Nanobody variants against a Hyphomicrobiales nucleotidyltransferase

The target is a nucleotidyltransferase from Hyphomicrobiales: MIDREEIILSLRRLQPRLRERGISRLAIFGSRARGNPRPDSDLDVLVDIKPETKFSLIDLVGISHIIGDELGLSANMFMRRSLEPGLANTIRPEIIEVFND

The starting nanobody, numbered sequentially along its chain, is: QVQLVETGGGLVQAGGSLRLSCATSGFDFRTYAMGWYRQAPGKERELVASISSSGYTYYADSVKGRFTISRDNAKNTISLEMNSLKPDDTAVYYCNIFGPFLRGYDNWGQGTQVTVSS

Here is the predicted structure of the unmutated complex.
Amino acid sequence: MIDREEIILSLRRLQPRLRERGISRLAIFGSRARGNPRPDSDLDVLVDIKPETKFSLIDLVGISHIIGDELGLSANMFMRRSLEPGLANTIRPEIIEVFND
Amino acid sequence: QVQLVETGGGLVQAGGSLRLSCATSGFDFRTYAMGWYRQAPGKERELVASISSSGYTYYADSVKGRFTISRDNAKNTISLEMNSLKPDDTAVYYCNIFGPFLRGYDNWGQGTQVTVSS
């Protein structure tokens, strides 16, 4: 099972490809960030988009596919700008920043 | 050169099931993500489901839990298993390459009609 450190390193290696697609900031949360995942746990991913980038559902789904194919994990994608306040408060203690422009 | 042939549509009662298939040719199928789309009369074409080259999936909320996308790299096909069909699922269903190639890529098949009666 891929561990948390390996996830972080792999996502950092993806940074140039993700930045090309409009991602300015990426973090993880959830069980894989906490270090207590099940083998079938998804990876919860939180992203920020560059201000001037046209970004749609198709683009977000595309990012999830890149992450899935490269890490071998299903990715649940969340946009920071659209994050429901209750969820934002819940995940704050466990957020791990992977890269930030 | 790229060809996409959708089959498996038909008339079905609400609650029924259908399995759609998409035969592809003219490109290196196994390296692309693929998607199923649908278009109801008077509406824009919408993404229903997609599957990455390695098999990671996405489903629109309206079909999650009812539809299953799959791919067969040996046959260069994708499929959509549709269960618990509703009248709102009535549309022409299309397959295509998913991702950046879709933007500016305007090669759609004829689609296959799915009609769900109450």
């Amino acid at each position: 099972m891929i561990d948390r450190e390996e996830i972080i390193l792999s996502l950092r290696r993806l940074q140039p490809r993700l930045r090309e697609r409009g991602i300015s900031r990426l973090a993880i949360f959830g069980s894989r960030a906490r270090g207590n995942p099940r083998p079938d746990s998804d990876l919860d991913v939180l992203v920020d988009i560059k201000p001037e980038t046209k970004f749609s559902l198709i683009d977000l789904v595309g990012i999830s596919h890149i992450i899935g194919d490269e890490l071998g994990l299903s990715a649940n994608m969340f946009m920071r700008r659209s994050l429901e306040p209750g969820l934002a408060n819940t995940i704050r203690p466990e957020i791990i920043e992977v890269f930030n422009d | 050169q790229v060809q996409l042939v959708e089959t498996g549509g038909g008339l079905v009662q609400a609650g029924g099931s259908l399995r759609l298939s998409c035969a592809t040719s003219g490109f290196d199928f196994r390296t692309y993500a693929m998607g199923w789309y649908r278009q109801a009369p008077g509406k824009e074409r919408e993404l229903v489901a997609s599957i990455s080259s390695s098999g990671y999936t996405y489903y629109a909320d309206s079909v999650k839990g009812r539809f299953t996308i799959s791919r067969d790299n040996a046959k260069n096909t994708i499929s959509l298993e549709m269960n618990s069909l509703k009248p709102d699922d009535t549309a022409v269903y299309y397959c295509n390459i998913f991702g950046p190639f879709l933007r500016g890529y305007d090669n759609w098949g004829q689609g296959t009609q799915v009609t769900v009666s109450s």

All the structures here are computer models, and every effect on binding is predicted from them rather than measured.

1. With Y56E+F98L, the binder is predicted to bind far less readily, and the starting design remains the parent sequence. In the parent, its CDR2 residue Tyr56 lies across the target's Gly68, Asp69, Gly72, Leu73 and Ser74, while Phe98 in CDR3 covers the target's Ile58, Val61, Gly62 and His65. The variant cannot be placed reliably. Losing both rings and bringing a negative charge near Asp69 could each contribute.

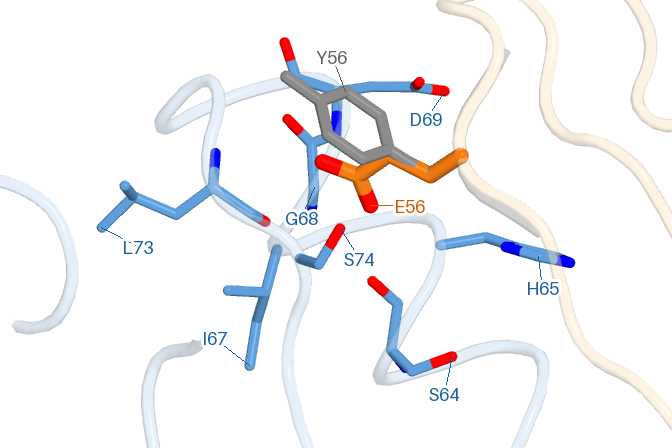
Y56E laid onto the parent's pose near target His65, Gly68 and Asp69, with the old side chain gray, the new one orange and target residues blue. These views use one predicted model apiece and draw its polar contacts as dashes; the text follows the consensus of the predictions, so the two can differ.

2. Y58L+F98W weakens predicted binding, so we keep the parent. The binder's Tyr58, in CDR2, rests against target Leu57 and Val61; leucine instead meets Ser64, His65 and Ser74. The bulkier Trp98 reaches target Arg21 and Ile66 but leaves Val61 and His65. The whole binder shifts, gaining framework contacts while Ser53 and Ser54 lose hydrogen bonds to target Asp69, apparently a poor exchange.

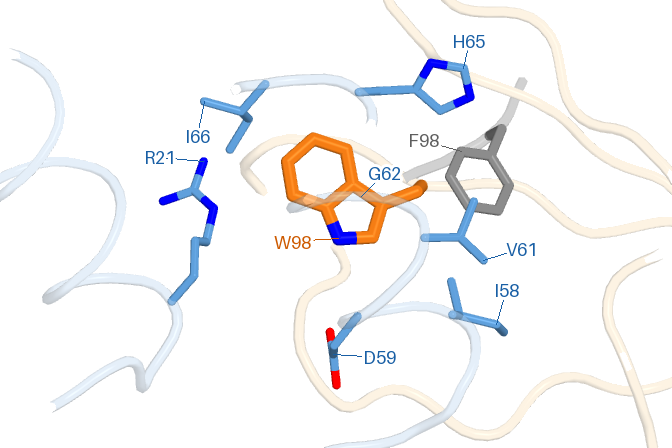
F98W among target Arg21, Ile58, Gly62 and Ile66.

3. Here's what P100V+F101L+R103P does: it raises predicted affinity, and this variant becomes the parent sequence. All three changes are in CDR3. The binder's Pro100 leans on target Arg21, which valine only grazes, and positions 101 and 103 make no lasting contact before or after. Binder Ser54 also sits less snugly against target Asp69. The contacts don't explain this gain.

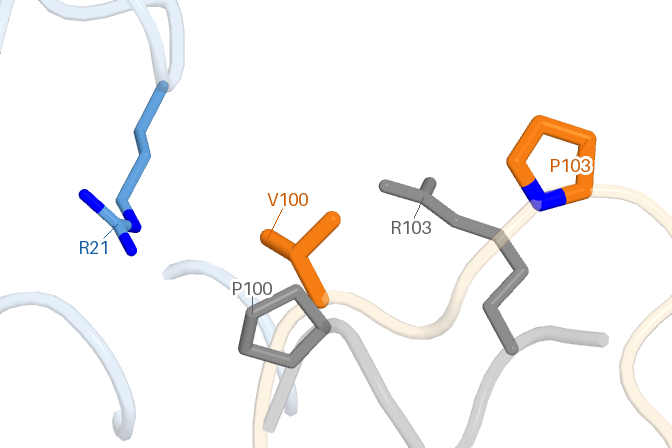
P100V and R103P, shown with target Arg21.

4. Carrying S52H+Y56I+F98V, the binder is expected to bind much less readily, and the parent stays. Its Ser52, in CDR2, touches target His65 and hydrogen-bonds to Asp69. Histidine may be too large for that space, while isoleucine and valine replace two broad rings with shorter, branched groups. With no dependable model of the complex, we can't separate these effects.

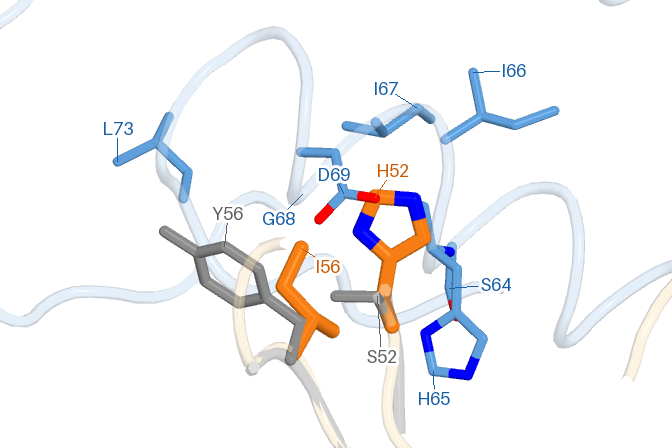
Y56I and S52H laid onto the parent's pose near target His65, Gly68, Asp69 and Leu73.

5. S50Y+S53K+Y56Q greatly weakens predicted binding and is set aside. In the parent's CDR2, Ser50 hydrogen-bonds to target His65 and Ser53 to Asp69. The variant finds no convincing position on the target. Lysine might seem a natural partner for aspartate, but here two compact hydrogen-bonding groups become much longer ones, just as the ring at binder position 56 disappears.

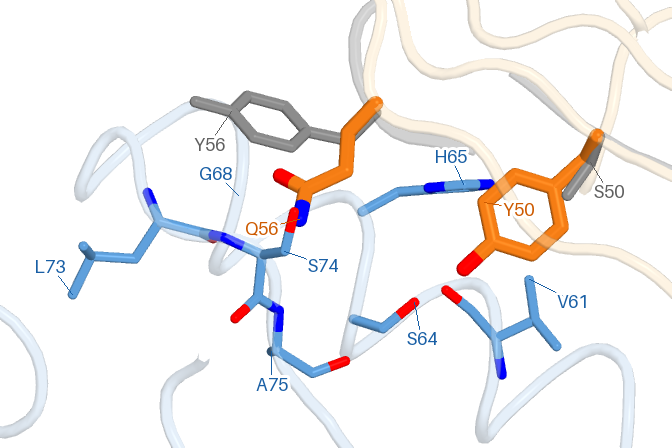
Y56Q and S50Y laid onto the parent's pose near target Val61, His65, Gly68 and Leu73.

6. What does S52P+G55S+Y58H do? It sharply lowers predicted affinity, leaving the parent in place and the binding geometry unresolved. Proline removes the binder's Ser52 hydroxyl, a partner for target Asp69. Binder Gly55 only brushes Asp69, though its flexibility may help CDR2 turn. Histidine keeps a ring at position 58, but a smaller, more polar one for facing target Leu57 and Val61.

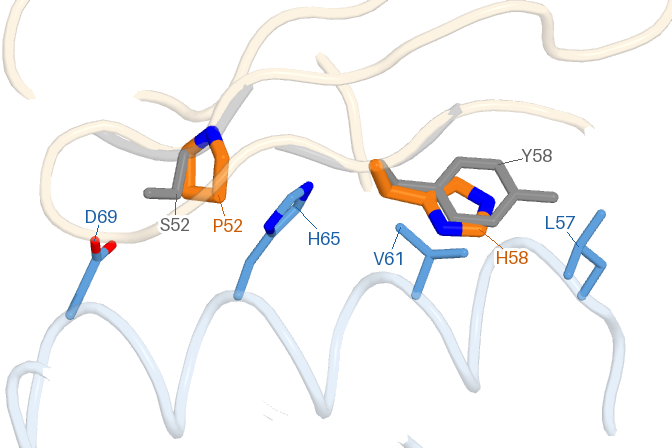
Y58H and S52P laid onto the parent's pose near target Leu57, Val61, His65 and Asp69.

7. With F98I+V100P, the binder is predicted to bind about as before, so the parent is unchanged. Ile98 keeps only target Ile58 from the patch that phenylalanine covers, and the restored Pro100 settles against Arg21. Elsewhere, binder Ala33 meets target His65, Leu47 meets Val61, and the Ser53 backbone hydrogen-bonds to Asp69. These neighbors seem to make up for the missing ring.

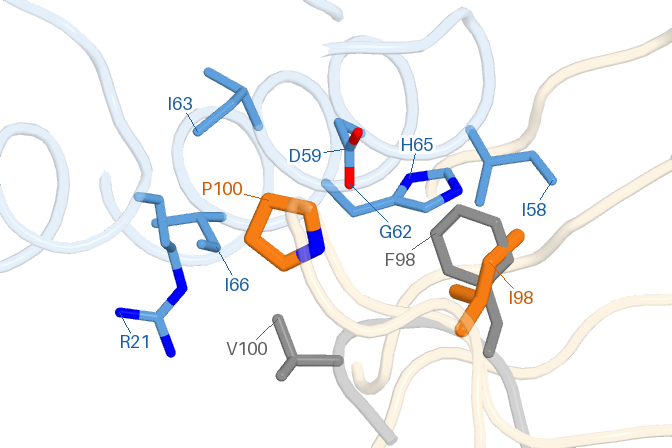
F98I and V100P near target Arg21, Ile58, Gly62 and His65.

8. S54T+F98I leaves predicted binding essentially as it is, and we don't adopt it. In CDR2, threonine preserves serine's backbone and side-chain hydrogen bonds to target Asp69 and fits more closely against it. Ile98 only skims the target, while binder Ala33, Tyr37 and Leu47 pick up His65, Ile58 and Val61, respectively. Keeping a small hydroxyl side chain at position 54 appears to be tolerated.

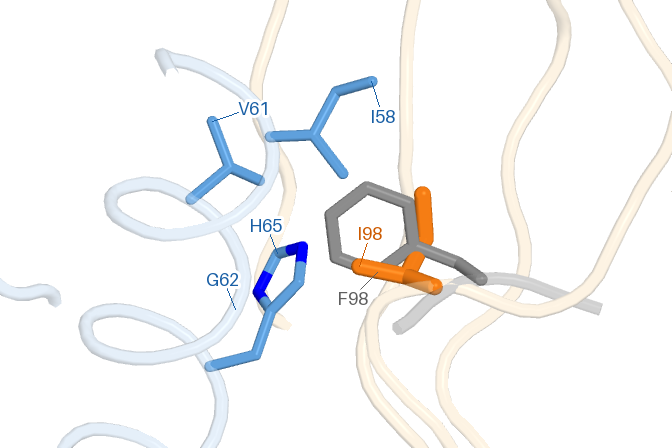
F98I facing target Ile58, Val61, Gly62 and His65.

9. As for Y56F+F98I, it raises predicted affinity, giving us a new parent sequence. Phe56 still covers target Gly68, Gly72, Leu73 and Ser74, although tyrosine's hydrogen bonds and its contact with Asp69 are gone. Glycines leave an exposed backbone surface that suits a flat ring, so the hydroxyl looks dispensable. Ile98 again makes light contact, as binder Ala33, Leu47 and Ser53 gain the interactions seen in variant 7. The two earlier F98I variants were neutral, which points toward Y56F, but that change is never tested alone.

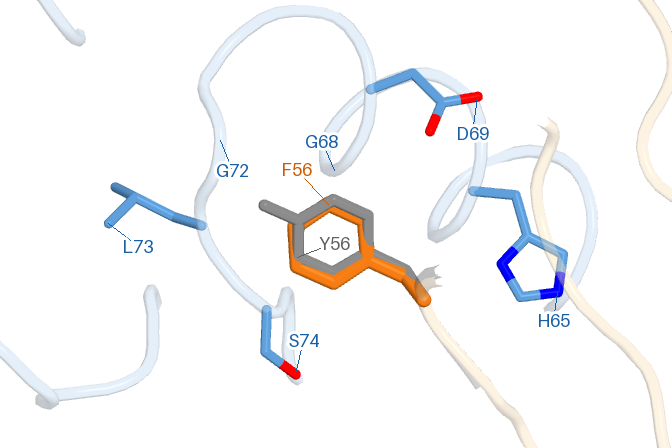
Y56F against target Gly68, Gly72, Leu73 and Ser74.

10. Given S53D+Y58L, the binder is expected to bind far less readily, and we stay with the parent. There, Ser53 hydrogen-bonds to target Asp69 through both backbone and side chain, and Tyr58 rests on target Val61. No trustworthy arrangement emerges for the variant. An aspartate facing Asp69 would probably be repelled, and leucine lacks tyrosine's reach and flat face.

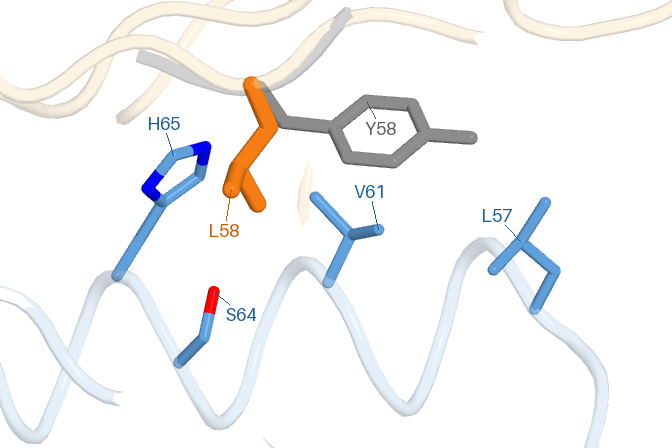
Y58L laid onto the parent's pose near target Leu57, Val61, Ser64 and His65.

11. A33G+Y58N severely weakens predicted binding and is dropped. The binder's Ala33, in CDR1, sets its methyl group against target His65, and glycine has none to offer. Asparagine puts a short polar amide where Tyr58 meets the target's hydrophobic Val61. The modelled placement is too uncertain to show new contacts, but both changes plausibly take away useful nonpolar surface.

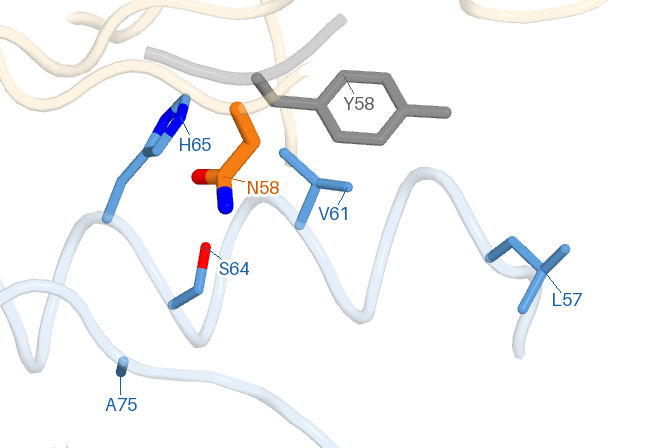
Y58N with target Leu57, Val61, Ser64 and His65.

12. Here's the effect of A33Q+G99R: it lowers predicted affinity, so the parent stands. Gln33 keeps alanine's contact with target His65 and adds a hydrogen bond to the Gly62 backbone. In CDR3, Gly99 just grazes target Arg21, and arginine just grazes Asp59. Binder Val100 and Leu101 also gain contacts. These additions don't explain the loss, though fitting two long side chains into small residues' places may carry a cost.

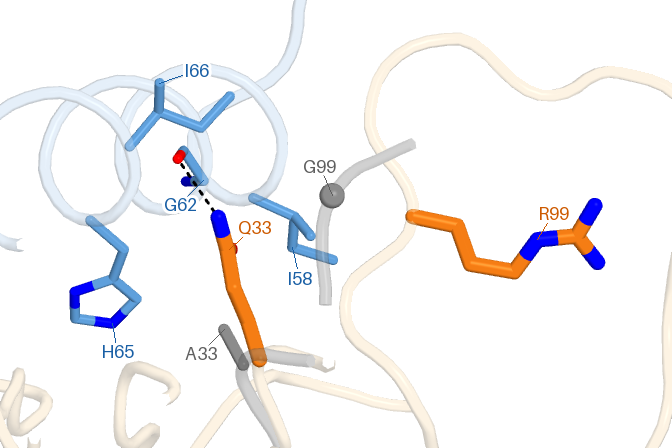
A33Q and G99R near target Ile58, Gly62, His65 and Ile66.

13. With A33S+S50I, the binder is predicted to bind much less readily, and neither change is kept. Both binder positions face target His65, Ala33 touching it and Ser50 hydrogen-bonding to it. Serine at 33 is a modest increase in size, whereas isoleucine at 50 adds bulk and removes the hydroxyl. That makes S50I the likelier cause, though there is no reliable complex to inspect.

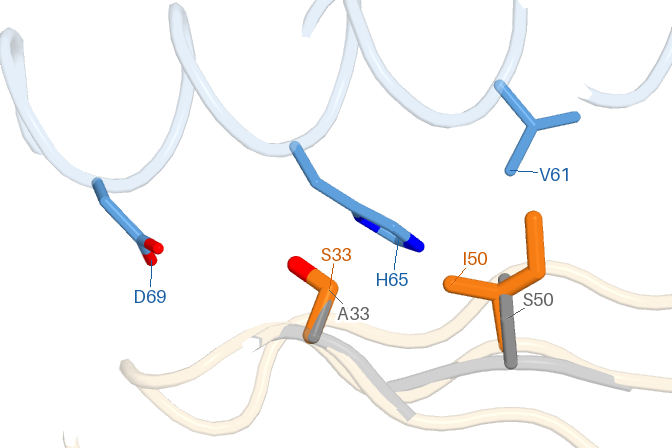
S50I and A33S laid onto the parent's pose near target Val61, His65 and Asp69.

14. S52D+F56A strongly weakens predicted binding, and the parent carries on. Aspartate replaces the binder's Ser52, a hydrogen-bond partner of target Asp69, with a like charge. Alanine leaves only a methyl group where Phe56 spans the target's Gly68, Gly72, Leu73 and Ser74. Either could account for the model's failure to settle on a position for the binder.

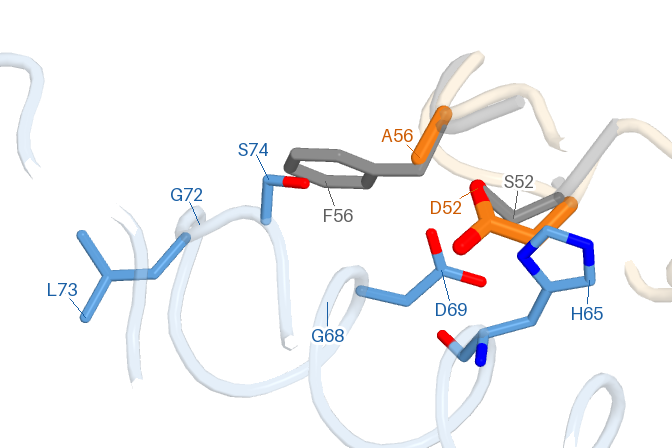
F56A and S52D laid onto the parent's pose near target Gly68, Asp69, Gly72 and Leu73.

15. And S53A+Y58S? It lowers predicted affinity by a wide margin, so we retain the parent. Alanine cannot make the side-chain hydrogen bond from binder Ser53 to target Asp69, and serine is probably too short to replace Tyr58 against target Val61. The binding mode becomes uncertain even though neither change adds bulk or charge, which suggests that lost interactions are enough.

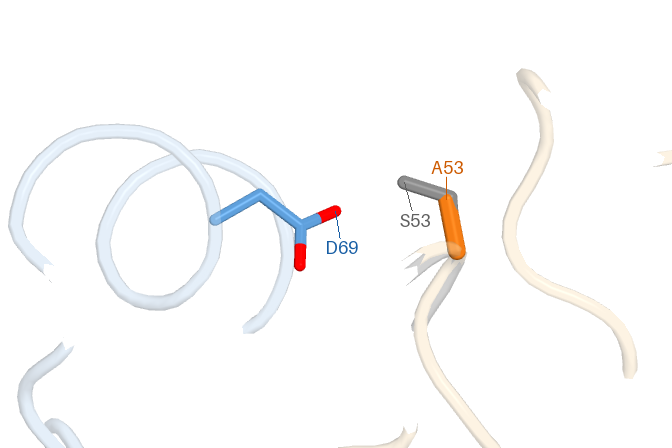
S53A laid onto the parent's pose beside target Asp69.

16. Bearing S54R+Y58I, the binder is expected to bind far less readily, and the parent remains. Arg54 touches target Asp69 and hydrogen-bonds to its backbone, but gives up serine's bonds to the side chain. The binder's new Ile58 meets target His65 instead of Val61, and its Phe56 loses target Leu73 and Ser74. The damage thus seems to spread across CDR2, despite the opposite charge placed beside Asp69.

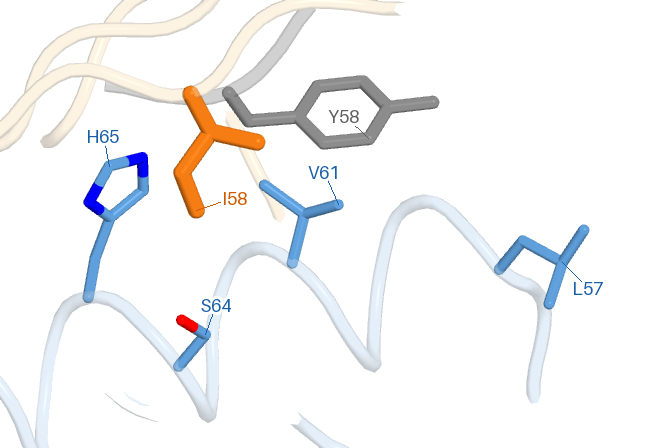
Y58I near target Leu57, Val61, Ser64 and His65.

17. F56S+Y58M greatly weakens predicted binding and goes no further. Both CDR2 rings are removed, and the variant has no well-defined place on the target. Serine offers little to the surface around target Gly68 and Leu73 that Phe56 covers. Methionine is hydrophobic enough for target Val61, but its flexible chain may be a poor substitute for the rigid ring of Tyr58.

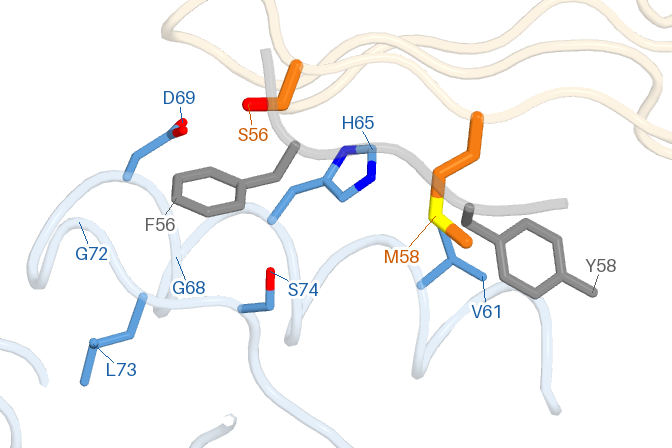
F56S and Y58M laid onto the parent's pose near target Val61, Gly68, Gly72 and Leu73.

18. Here's what A33S+V100P does: it raises predicted affinity, and both changes are kept. The binder's Ser33 touches target His65 as alanine does, with no new hydrogen bond evident. Val100 has no lasting contact in the parent, whereas proline rests on target Arg21 and may also stiffen CDR3. That regained contact is a plausible reason, but V100P was part of a neutral variant earlier, and neither change is isolated.

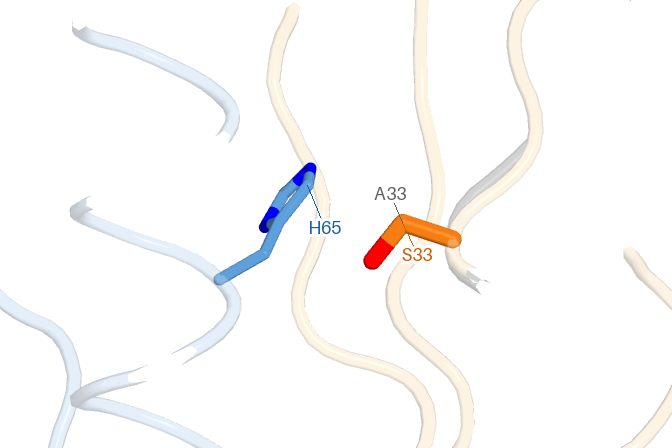
A33S beside target His65.

This last variant is the best overall, with a confidently modelled interface and predicted binding far stronger than the starting design's. It carries A33S+Y56F+F98I+F101L+R103P, with position 100 back at its original proline.

The final sequence is: QVQLVETGGGLVQAGGSLRLSCATSGFDFRTYSMGWYRQAPGKERELVASISSSGFTYYADSVKGRFTISRDNAKNTISLEMNSLKPDDTAVYYCNIIGPLLPGYDNWGQGTQVTVSS

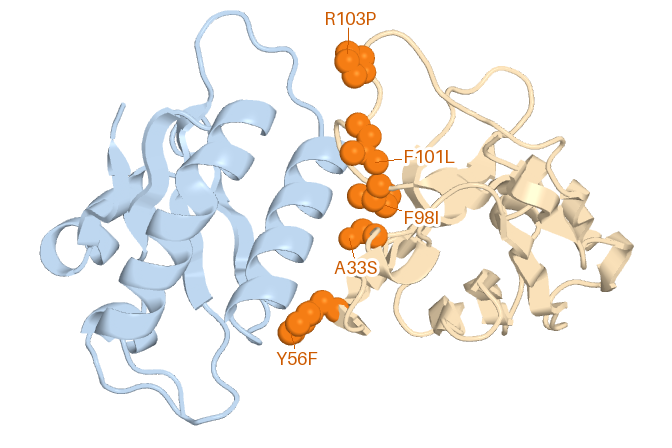
The whole final complex, with the target pale blue, the binder pale orange and side chains that differ from the start as orange spheres.

So what does this target want from a binder? The predictions favor small residues around its His65 and Asp69: serines at binder positions 50, 52, 53 and 54 to supply hydrogen bonds, with threonine tolerated at 54, and serine or alanine at 33. They favor an aromatic ring at binder position 56, preferably phenylalanine, over the target's Gly68, Gly72, Leu73 and Ser74, and tyrosine at 58 against Val61. The binder's framework residues Tyr37 and Leu47 add hydrophobic contact with target Ile58, and Pro100 meets Arg21. Position 98 can give up its ring for isoleucine, while Leu101 and Pro103 are carried along without a clear contact role.

The predictions disfavor acidic residues facing Asp69, bulky or long replacements for the CDR2 serines, nonaromatic residues at 56, and every substitution tried for Tyr58. Since all these changes come in combination, the patterns across variants deserve more weight than any single explanation.